Interviewer: The target is a DUF4829 domain-containing protein from Psychroflexus. The binder is an antibody Fv, with residues numbered sequentially along each chain.
Target sequence: MKLIKLLSVIVIFTVIPSNAQNTAEQTVNAFFEALNAKDVAKIEKLCLDNLVLNSLSVTSESSKLNQQNLKGFLHSLKQMPETLKIKEVITKTKSRDDNYIEHFWLEYEFYVNDKLSHKGVNSITLLKGANGWKISAITDTRISEK
Starting design: VH: EVQLVQSGPELKKPGASVKVSCKASGYTFTKSPINWVRQAPGQGLEWMGWIDTETGEPTYADDFKGRFVFSLDTSVSTAYLQISSLKAEDTAVYYCERAGGSYNWGQGTLVTVSS VL: DIQVTQSPSSLSASVGDRVTITCITSTDVGYLLNWYQQKPGKVPKLLISGADKLHPGVPSRFSGSGSGTDFTLTISSLQPEDVATYYCLQFLFDEATFGQGTKVEIK

Computed backbone of the complex, before any changes:
């Protein structure tokens, strides 16, 4: 009798954290944290395998488009010197969603070794699948200050 | 200590093939990609491309798409460069380099292609 | 492809001279540019990473500067052991490009 009541109290203390999936915003935040840490394994988990990255570099005289797949993007991070600090800082956020697609328009500043490298916009699309929100496309502009 | 030890010099005829090896030690091989760099006699350094040592997936510079093939044997921590249909202009020193980290270089492998 | 133009292709200077070497990239690479030294008969070695970070063990007379498209390697006081060819390498994205090199000699 008394032992059964103790087991009931023990059941109350066995609260298992829910396996709640991250929101699209939490997924984007985790992506930039992983980028800043050059954590390629975490970036890979946050993205769809067929992710396409478009980067438009803009100067006063020209613009140049670069396209990468996820593997190419991860490879570029692996090539960086370990001591090279990178940090992308989001300065303004706009988003829209329909519960299945969420799009972010992010104004950003990118720093290398604590010095401003460039500014621009990240246009990021996420899709909600069976495994939660995943990044499906990134298009950014890289606007340098001369 | 990190070391990249390359295979010895090769003398080949035009149309032959060559396979250069680059054995890595002193670090976790699969954690750092391997770059391949060419230097023709009296010329500058040319980046040829690189291979992801975790996945085995290569990326080639435009001038090296075709006859140049990067490969791995992760069981012996070794990267390979194979050049097919050798031409006289392939005469060069070929370097492997550990990407990222401390940018360690192999000692280079001279490939000479002459008739 | 991102092109890298290095200048001059060669120079000759006296011991103690200030030497500058320039790299210009065809697109903005931010700070993603390294400098290498290759002494005669030797393998290349890293001098400067990320445009301006001195690699451990490299003498303090070497410095790097610049960002975006314009980069400079400076030797504040040229020494006899600095006779070498110097290369810049851009590594934006998953590709890289060497400059053509600058051969430095003592007069």
């Amino acid at each position: 009798m008394k032992l059964i009541k103790l087991l009931s109290v023990i059941v109350i203390f066995t609260v298992i954290p829910s396996n709640a999936q991250n929101t699209a915003e939490q997924t984007v935040n985790a992506f930039f944290e992983a980028l800043n840490a050059k954590d390629v394994a975490k970036i890979e988990k946050l993205c769809l395998d067929n992710l396409v990255l478009n980067s438009l570099s803009v100067t006063s005289e020209s613009s140049k488009l670069n396209q990468q797949n996820l593997k190419g993007f991860l490879h570029s991070l692996k090539q960086m010197p370990e001591t090279l600090k990178i940090k992308e800082v989001i300065t303004k956020t706009k988003s829209r969603d329909d519960n299945y697609i969420e799009h972010f328009w992010l104004e950003y500043e990118f720093y290398v070794n604590d010095k401003l490298s460039h500014k621009g916009v990240n246009s990021i699309t996420l899709l909600k699948g069976a495994n939660g929100w995943k990044i499906s496309a990134i298009t950014d502009t890289r606007i340098s200050e001369k | 200590e990190v070391q990249l030890v390359q295979s010895g010099p090769e003398l080949k005829k035009p149309g032959a093939s060559v396979k250069v090896s680059c054995k890595a030690s002193g670090y976790t091989f699969t954690k750092s990609p391997i770059n391949w760099v060419r230097q023709a006699p009296g010329q500058g350094l040319e980046w040829m491309g690189w291979i992801d040592t975790e996945t085995g997936e290569p990326t080639y510079a435009d001038d090296f798409k075709g006859r140049f093939v990067f490969s791995l044997d992760t069981s012996v921590s070794t990267a390979y460069l194979q050049i097919s249909s050798l031409k006289a202009e392939d005469t060069a020193v070929y370097y492997c380099e550990r990407a990222g980290g401390s940018y360690n270089w192999g000692q280079g492998t001279l490939v000479t292609v002459s008739s | 492809d991102i092109q890298v133009t290095q200048s001059p292709s060669s120079l000759s200077a006296s011991v103690g001279d200030r030497v500058t070497i320039t790299c210009i990239t065809s697109t903005d690479v931010g700070y993603l540019l390294n400098w290498y030294q290759q002494k005669p008969g030797k393998v290349p070695k890293l001098l400067i990473s990320g445009a301006d970070k001195l690699h451990p063990g490299v003498p303090s007379r070497f410095s790097g500067s610049g960002s975006g498209t314009d980069f400079t390697l400076t030797i504040s006081s040229l020494q006899p052991e600095d006779v070498a060819t110097y290369y810049c390498l851009q590594f934006l994205f998953d590709e890289a490009t060497f400059g053509q090199g600058t051969k430095v000699e003592i007069k």
The structures and the binding effects discussed here are all computed by models, and no experiment has checked any of them. First round, on the starting design: tell me what heavy-chain Gly100→Ala does to predicted affinity for the target.

Designer: Lowers it, according to the prediction, so the starting design stays the best design so far. Gly100 sits in CDR-H3, lightly touching the target's Lys78, Gln79, Met80 and Pro81. Ala100 still touches Lys78 and Met80 and reaches Glu82, but no longer meets Gln79 or Pro81. My inference is that even a methyl group is awkward in so close a spot.

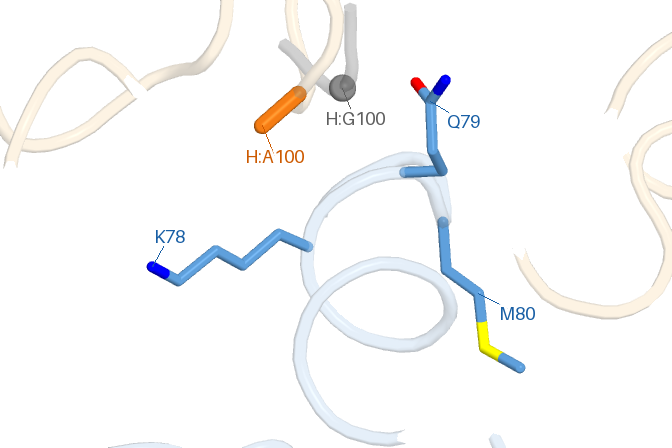
Heavy-chain Gly100→Ala beside target residues Lys78, Gln79 and Met80, with the old side chain gray, the new one orange and the target blue. These views use one predicted model apiece and draw its polar contacts as dashes; only those that persist from model to model count as bonds in the text.

Interviewer: Real talk, is light-chain His55→Glu, in CDR-L2, bad news for predicted binding?

Designer: No, good news: predicted binding rises, and Glu55 joins the best design so far. The contacts don't really explain it, because neither His55 nor Glu55 holds a steady contact with the target. Elsewhere, light-chain Asp94 now packs against His75 and the backbone of light-chain Glu95 hydrogen-bonds to Gln79, while heavy-chain Asp52 stops packing on His75. One possibility is that the added negative charge suits a target surface rich in lysines.

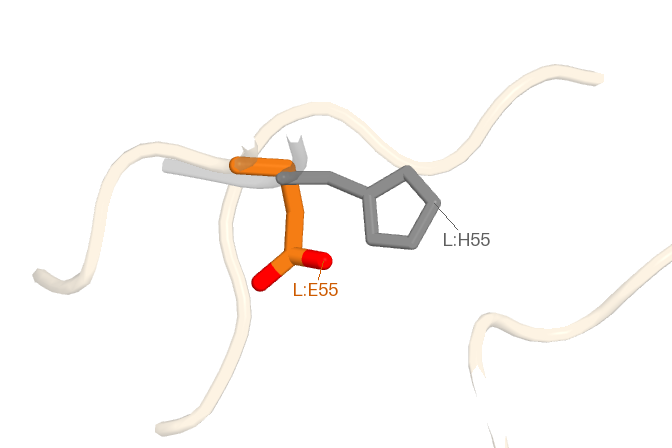
Light-chain His55→Glu, with no target residue close enough to be drawn.

Interviewer: Three substitutions together now: heavy-chain Tyr103→Met + light-chain Thr27→Ile + light-chain Ser49→Tyr. Which direction does the predicted affinity for the target move?

Designer: Upward, the model says, and all three are carried forward. In CDR-H3, Tyr103 packed on Pro81 and hydrogen-bonded to the backbone of Gln79; Met103 keeps only the packing. In CDR-L1, Ile27 packs on Lys64 just as Thr27 did. The framework residue Ser49 only grazed Pro81, whereas Tyr49 packs on Pro81, Thr83 and Leu84 and hydrogen-bonds to Thr83. Tyr49 gains the most contact, but this round can't say which substitution deserves the credit.

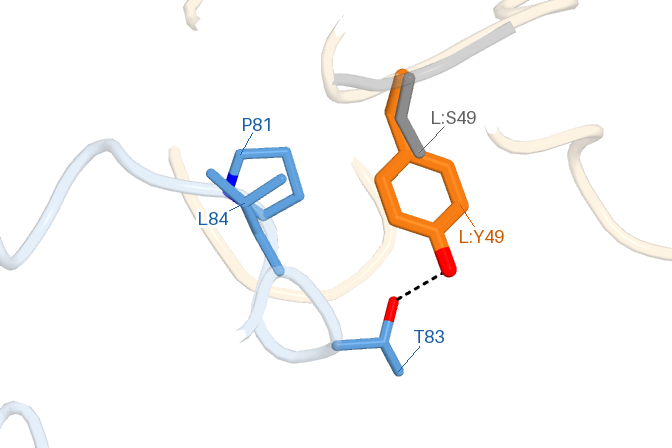
Light-chain Ser49→Tyr beside target residues Pro81, Thr83 and Leu84.

Interviewer: True or false: light-chain Phe93→Trp makes the binder a weaker predicted binder of the target.

Designer: False; its predicted binding barely shifts, and Phe93 stays. This CDR-L3 residue packs on Ser55, Asn66, Gln68 and Arg142, and its backbone hydrogen-bonds to Gln79. Trp93 keeps that hydrogen bond and most of the packing, swapping Arg142 for Ser57. The likely reading is that one large aromatic ring stands in for another here.

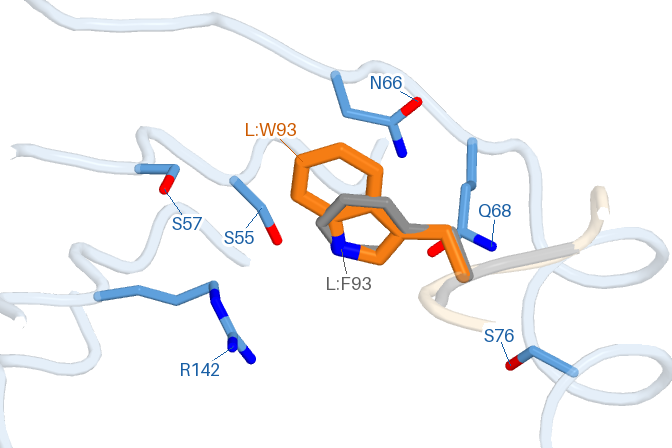
Light-chain Phe93→Trp beside target residues Ser55, Ser57, Asn66, Gln68, Ser76 and Arg142.

Interviewer: Does heavy-chain Asp52→Lys, in CDR-H2, cost us anything in predicted binding to the target?

Designer: Yes, a great deal of binding is lost in the prediction, so Asp52 stays. It forms a salt bridge with Lys78 and both packs on and hydrogen-bonds to His75. With Lys52 the model can't settle on a trustworthy placement, so there are no new contacts to read. The probable reason is charge: a lysine facing Lys78 would repel it where the aspartate attracted it.

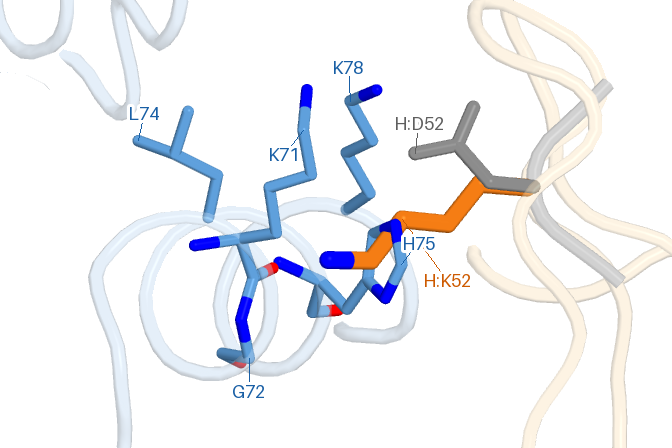
Heavy-chain Asp52→Lys, laid onto the earlier design's pose, beside target residues Lys71, Gly72, Leu74, His75 and Lys78.

Interviewer: Tell me what light-chain Leu92→Phe does to predicted affinity for the target.

Designer: Lowers it sharply, by the model's estimate, so Leu92 is kept. Both side chains pack on Arg142 from CDR-L3, so the direct contact survives. The damage shows next door: light-chain Phe91 loses its packing on Pro81 and its backbone hydrogen bond to Gln79, and the backbone of light-chain Asp28 lets go of Arg142. I'd infer that the bulkier ring disturbs its neighbours.

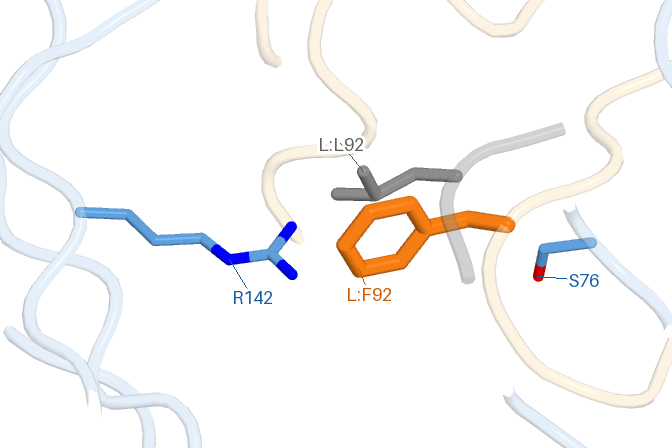
Light-chain Leu92→Phe beside target residues Ser76 and Arg142.

Interviewer: Real talk, is light-chain Tyr49→Ser, which restores the starting residue, bad news for predicted binding?

Designer: No, it's neutral news in the prediction, and the best design so far keeps Tyr49. Ser49 gives up the packing on Thr83 and Leu84 and the hydrogen bond to Thr83, and only brushes Pro81. Light-chain Lys53 also stops packing on Asn113. Since losing all that costs almost nothing, Tyr49 alone probably doesn't account for the earlier three-way gain. Whether Met103, Ile27 or some combination does remains open.

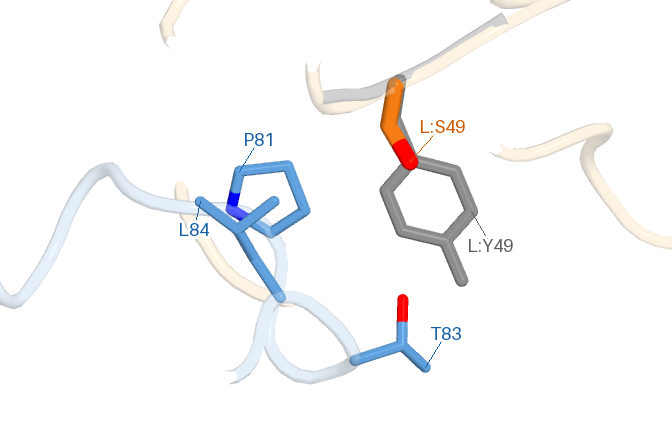
Light-chain Tyr49→Ser beside target residues Pro81, Thr83 and Leu84.

Interviewer: Another triple: heavy-chain Gly100→Lys + light-chain Asp28→Lys + light-chain Asp94→Tyr. Which direction does the predicted affinity for the target move?

Designer: Downward, and by a large margin in the model, so none is adopted. Gly100 shares a backbone hydrogen bond with Gln79. Asp28, in CDR-L1, packs on and hydrogen-bonds to Ser144, and its backbone bonds to Arg142. Asp94, in CDR-L3, packs on Gly72. The triple variant has no dependable predicted placement, so the blame can't be divided. Two new lysines against a surface that already carries lysines and Arg142 are a plausible part of the problem.

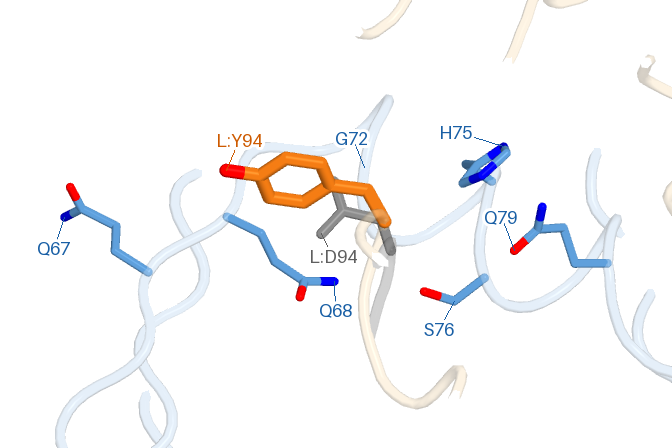
Light-chain Asp94→Tyr beside target residues Gln67, Gln68, Gly72, His75, Ser76 and Gln79.

Interviewer: True or false: light-chain Gly30→Leu makes the binder a weaker predicted binder of the target.

Designer: True, it becomes much weaker in the prediction, and Gly30 stays. This CDR-L1 glycine lies lightly against Ser117 and Arg142. Leu30 does pack on Arg142, yet the whole binder shifts. Heavy-chain Glu54 loses its salt bridge with Lys78, and light-chain Ile27 leaves Lys64. It seems there's little room for a side chain here.

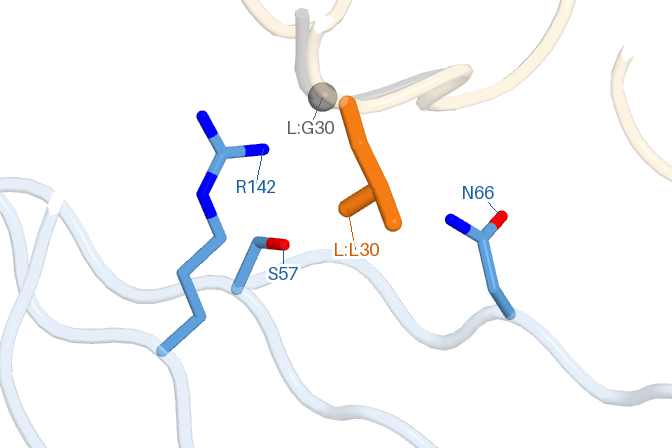
Light-chain Gly30→Leu, with the old binder laid onto the new pose, beside target residues Ser57, Asn66 and Arg142.

Interviewer: Does heavy-chain Ser32→Tyr, in CDR-H1, cost us anything in predicted binding to the target?

Designer: No cost; predicted binding holds, though without a gain, so Ser32 stays. Ser32 has no steady contact, while Tyr32 packs on Glu82 and hydrogen-bonds to it. In exchange, two backbone hydrogen bonds vanish: heavy-chain Gly101 with Glu82, and light-chain Phe91 with Gln79. The new contacts and the losses may roughly cancel.

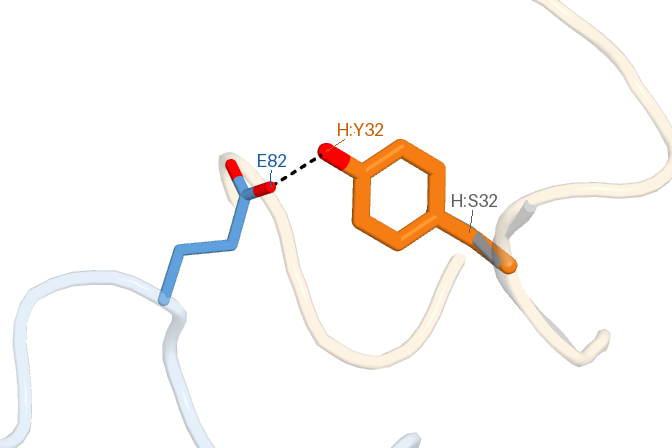
Heavy-chain Ser32→Tyr beside target residue Glu82.

Interviewer: Tell me what heavy-chain Pro33→Leu does to predicted affinity for the target.

Designer: Raises it, the model predicts, and Leu33 enters the best design so far. Pro33, in CDR-H1, packs only on Lys78. Leu33 packs on His75, Lys78 and Gln79, all on one helix of the target. Heavy-chain Met103 loses its packing on Pro81, but the trade still comes out ahead. The likely benefit is a larger greasy side chain covering more of that helix.

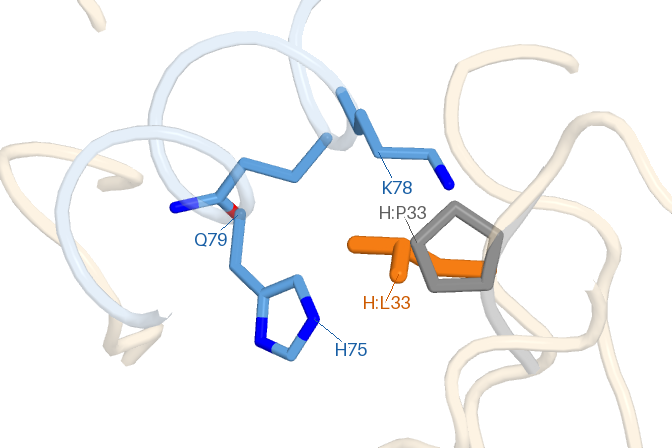
Heavy-chain Pro33→Leu beside target residues His75, Lys78 and Gln79.

Interviewer: Real talk, is light-chain Tyr31→Phe bad news for predicted binding?

Designer: Yes, predicted binding suffers badly, and Tyr31 stays. From CDR-L1, Tyr31 packs on Val112, Lys115 and Ser117. Phe31 turns up against Met80, Leu84, Ile86, Phe110 and Val112 instead, and the binder shifts with it. Heavy-chain Asp52 then loses its contacts with His75. Without its polar hydroxyl, the ring may simply favor the greasier patch.

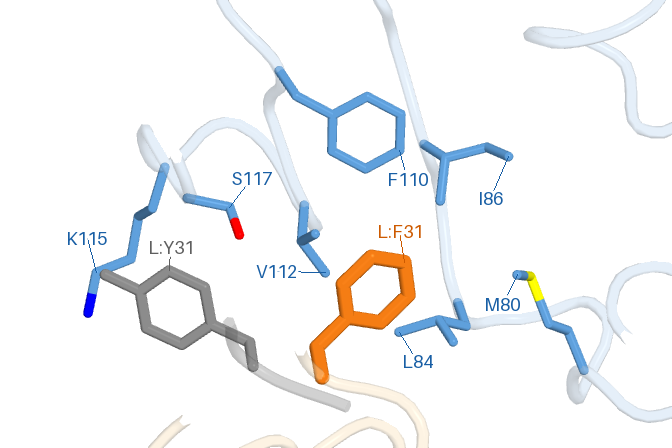
Light-chain Tyr31→Phe beside target residues Met80, Leu84, Ile86, Phe110, Val112, Lys115 and Ser117.

Interviewer: Back to a position we've visited, light-chain Gly30→Asn. Which direction does the predicted affinity for the target move?

Designer: Downward again, and steeply, in the prediction; Gly30 stays. Asn30 packs on Arg142, as Leu30 did, and again the binder shifts. Heavy-chain Asp52 loses His75 and light-chain Ile27 loses Lys64. A greasy and a polar side chain fail alike, which points to size rather than polarity.

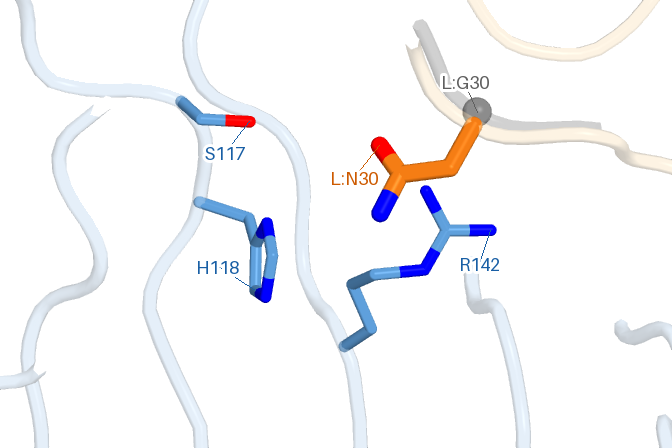
Light-chain Gly30→Asn, with the old binder laid onto the new pose, beside target residues Ser117, His118 and Arg142.

Interviewer: True or false: light-chain Val29→Gln + light-chain Tyr49→Ser + light-chain Glu95→Gln makes the binder a weaker predicted binder of the target.

Designer: True, far weaker by prediction, so all three are dropped. Val29, in CDR-L1, loses its light touch on Arg142 when it becomes glutamine. Ser49 packs only on Leu84. In CDR-L3, Gln95 lacks the backbone hydrogen bond that Glu95 makes to Gln79. Heavy-chain Glu54 also loses its salt bridge with Lys78. Tyr49→Ser was nearly neutral alone in an earlier background, so suspicion falls on the other two or on the combination, but nothing here separates them.

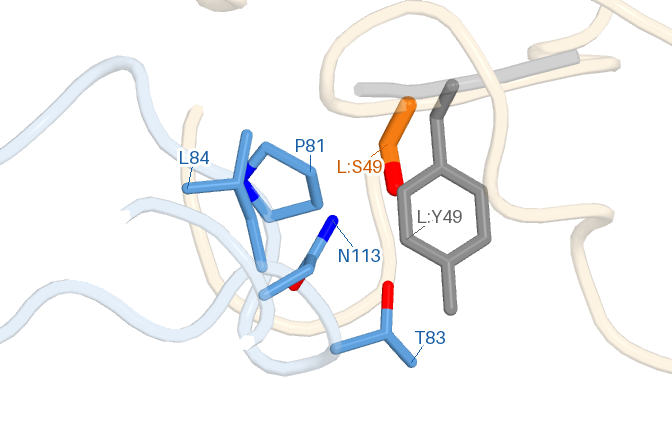
Light-chain Tyr49→Ser beside target residues Pro81, Thr83, Leu84 and Asn113.

Interviewer: Does heavy-chain Asp52→Trp cost us anything in predicted binding to the target?

Designer: Yes, some binding is lost in the prediction, and Asp52 stays. Trp52 packs broadly, on Lys71, Leu74, His75 and Lys78, but the hydrogen bond to His75 and the salt bridge with Lys78 are gone. Heavy-chain Glu54 loses its own salt bridge with Lys78 too. Extra aromatic surface apparently doesn't make up for the missing negative charge.

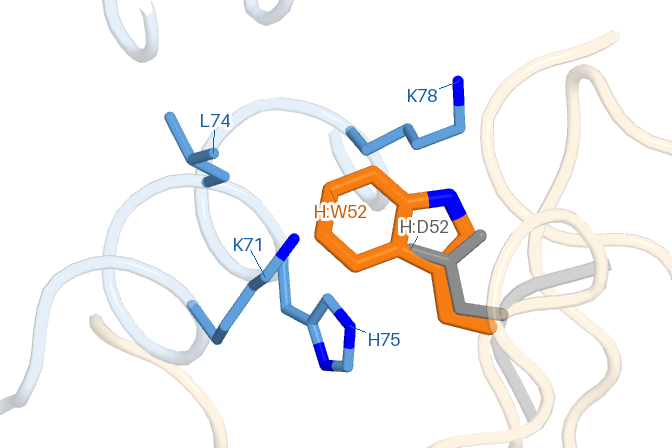
Heavy-chain Asp52→Trp beside target residues Lys71, Leu74, His75 and Lys78.

Interviewer: So which design stands at the end?

Designer: The one carrying heavy-chain Pro33→Leu + heavy-chain Tyr103→Met + light-chain Thr27→Ile + light-chain Ser49→Tyr + light-chain His55→Glu. It is predicted to bind far better than the starting design.
Final design: VH: EVQLVQSGPELKKPGASVKVSCKASGYTFTKSLINWVRQAPGQGLEWMGWIDTETGEPTYADDFKGRFVFSLDTSVSTAYLQISSLKAEDTAVYYCERAGGSMNWGQGTLVTVSS VL: DIQVTQSPSSLSASVGDRVTITCITSIDVGYLLNWYQQKPGKVPKLLIYGADKLEPGVPSRFSGSGSGTDFTLTISSLQPEDVATYYCLQFLFDEATFGQGTKVEIK

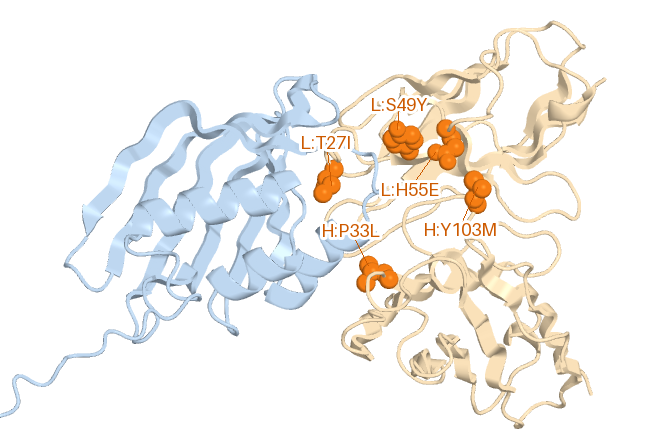
The whole final complex, with the target pale blue, the binder pale orange and the side chains that differ from the start shown as orange spheres.

Interviewer: What does this target want from a binder?

Designer: The predictions favor negative charge facing the target's lysines. Heavy-chain Asp52 is the clearest case, since both lysine and tryptophan do worse there. Heavy-chain Glu54 and Glu57 and light-chain Asp52 form similar salt bridges, with Lys78, Lys71 and Lys115, though none was varied. Light-chain Glu55 helps without a visible contact.

Beside that charge, heavy-chain position 33 favors a greasy side chain, with leucine ahead of proline. On the light chain, Tyr31 and Leu92 are best left alone, as even a switch to phenylalanine is costly at either. Position 93 accepts phenylalanine or tryptophan, and position 49 tolerates serine or tyrosine. Heavy-chain position 32 is similarly relaxed about serine or tyrosine.

What to avoid is bulk at light-chain Gly30 and, more tentatively, at heavy-chain Gly100, where alanine alone does worse. New positive charge looks risky: it fails at heavy-chain position 52, and it features in a failed triple whose parts were never separated. The shares owed to Met103 and Ile27 are likewise unsettled.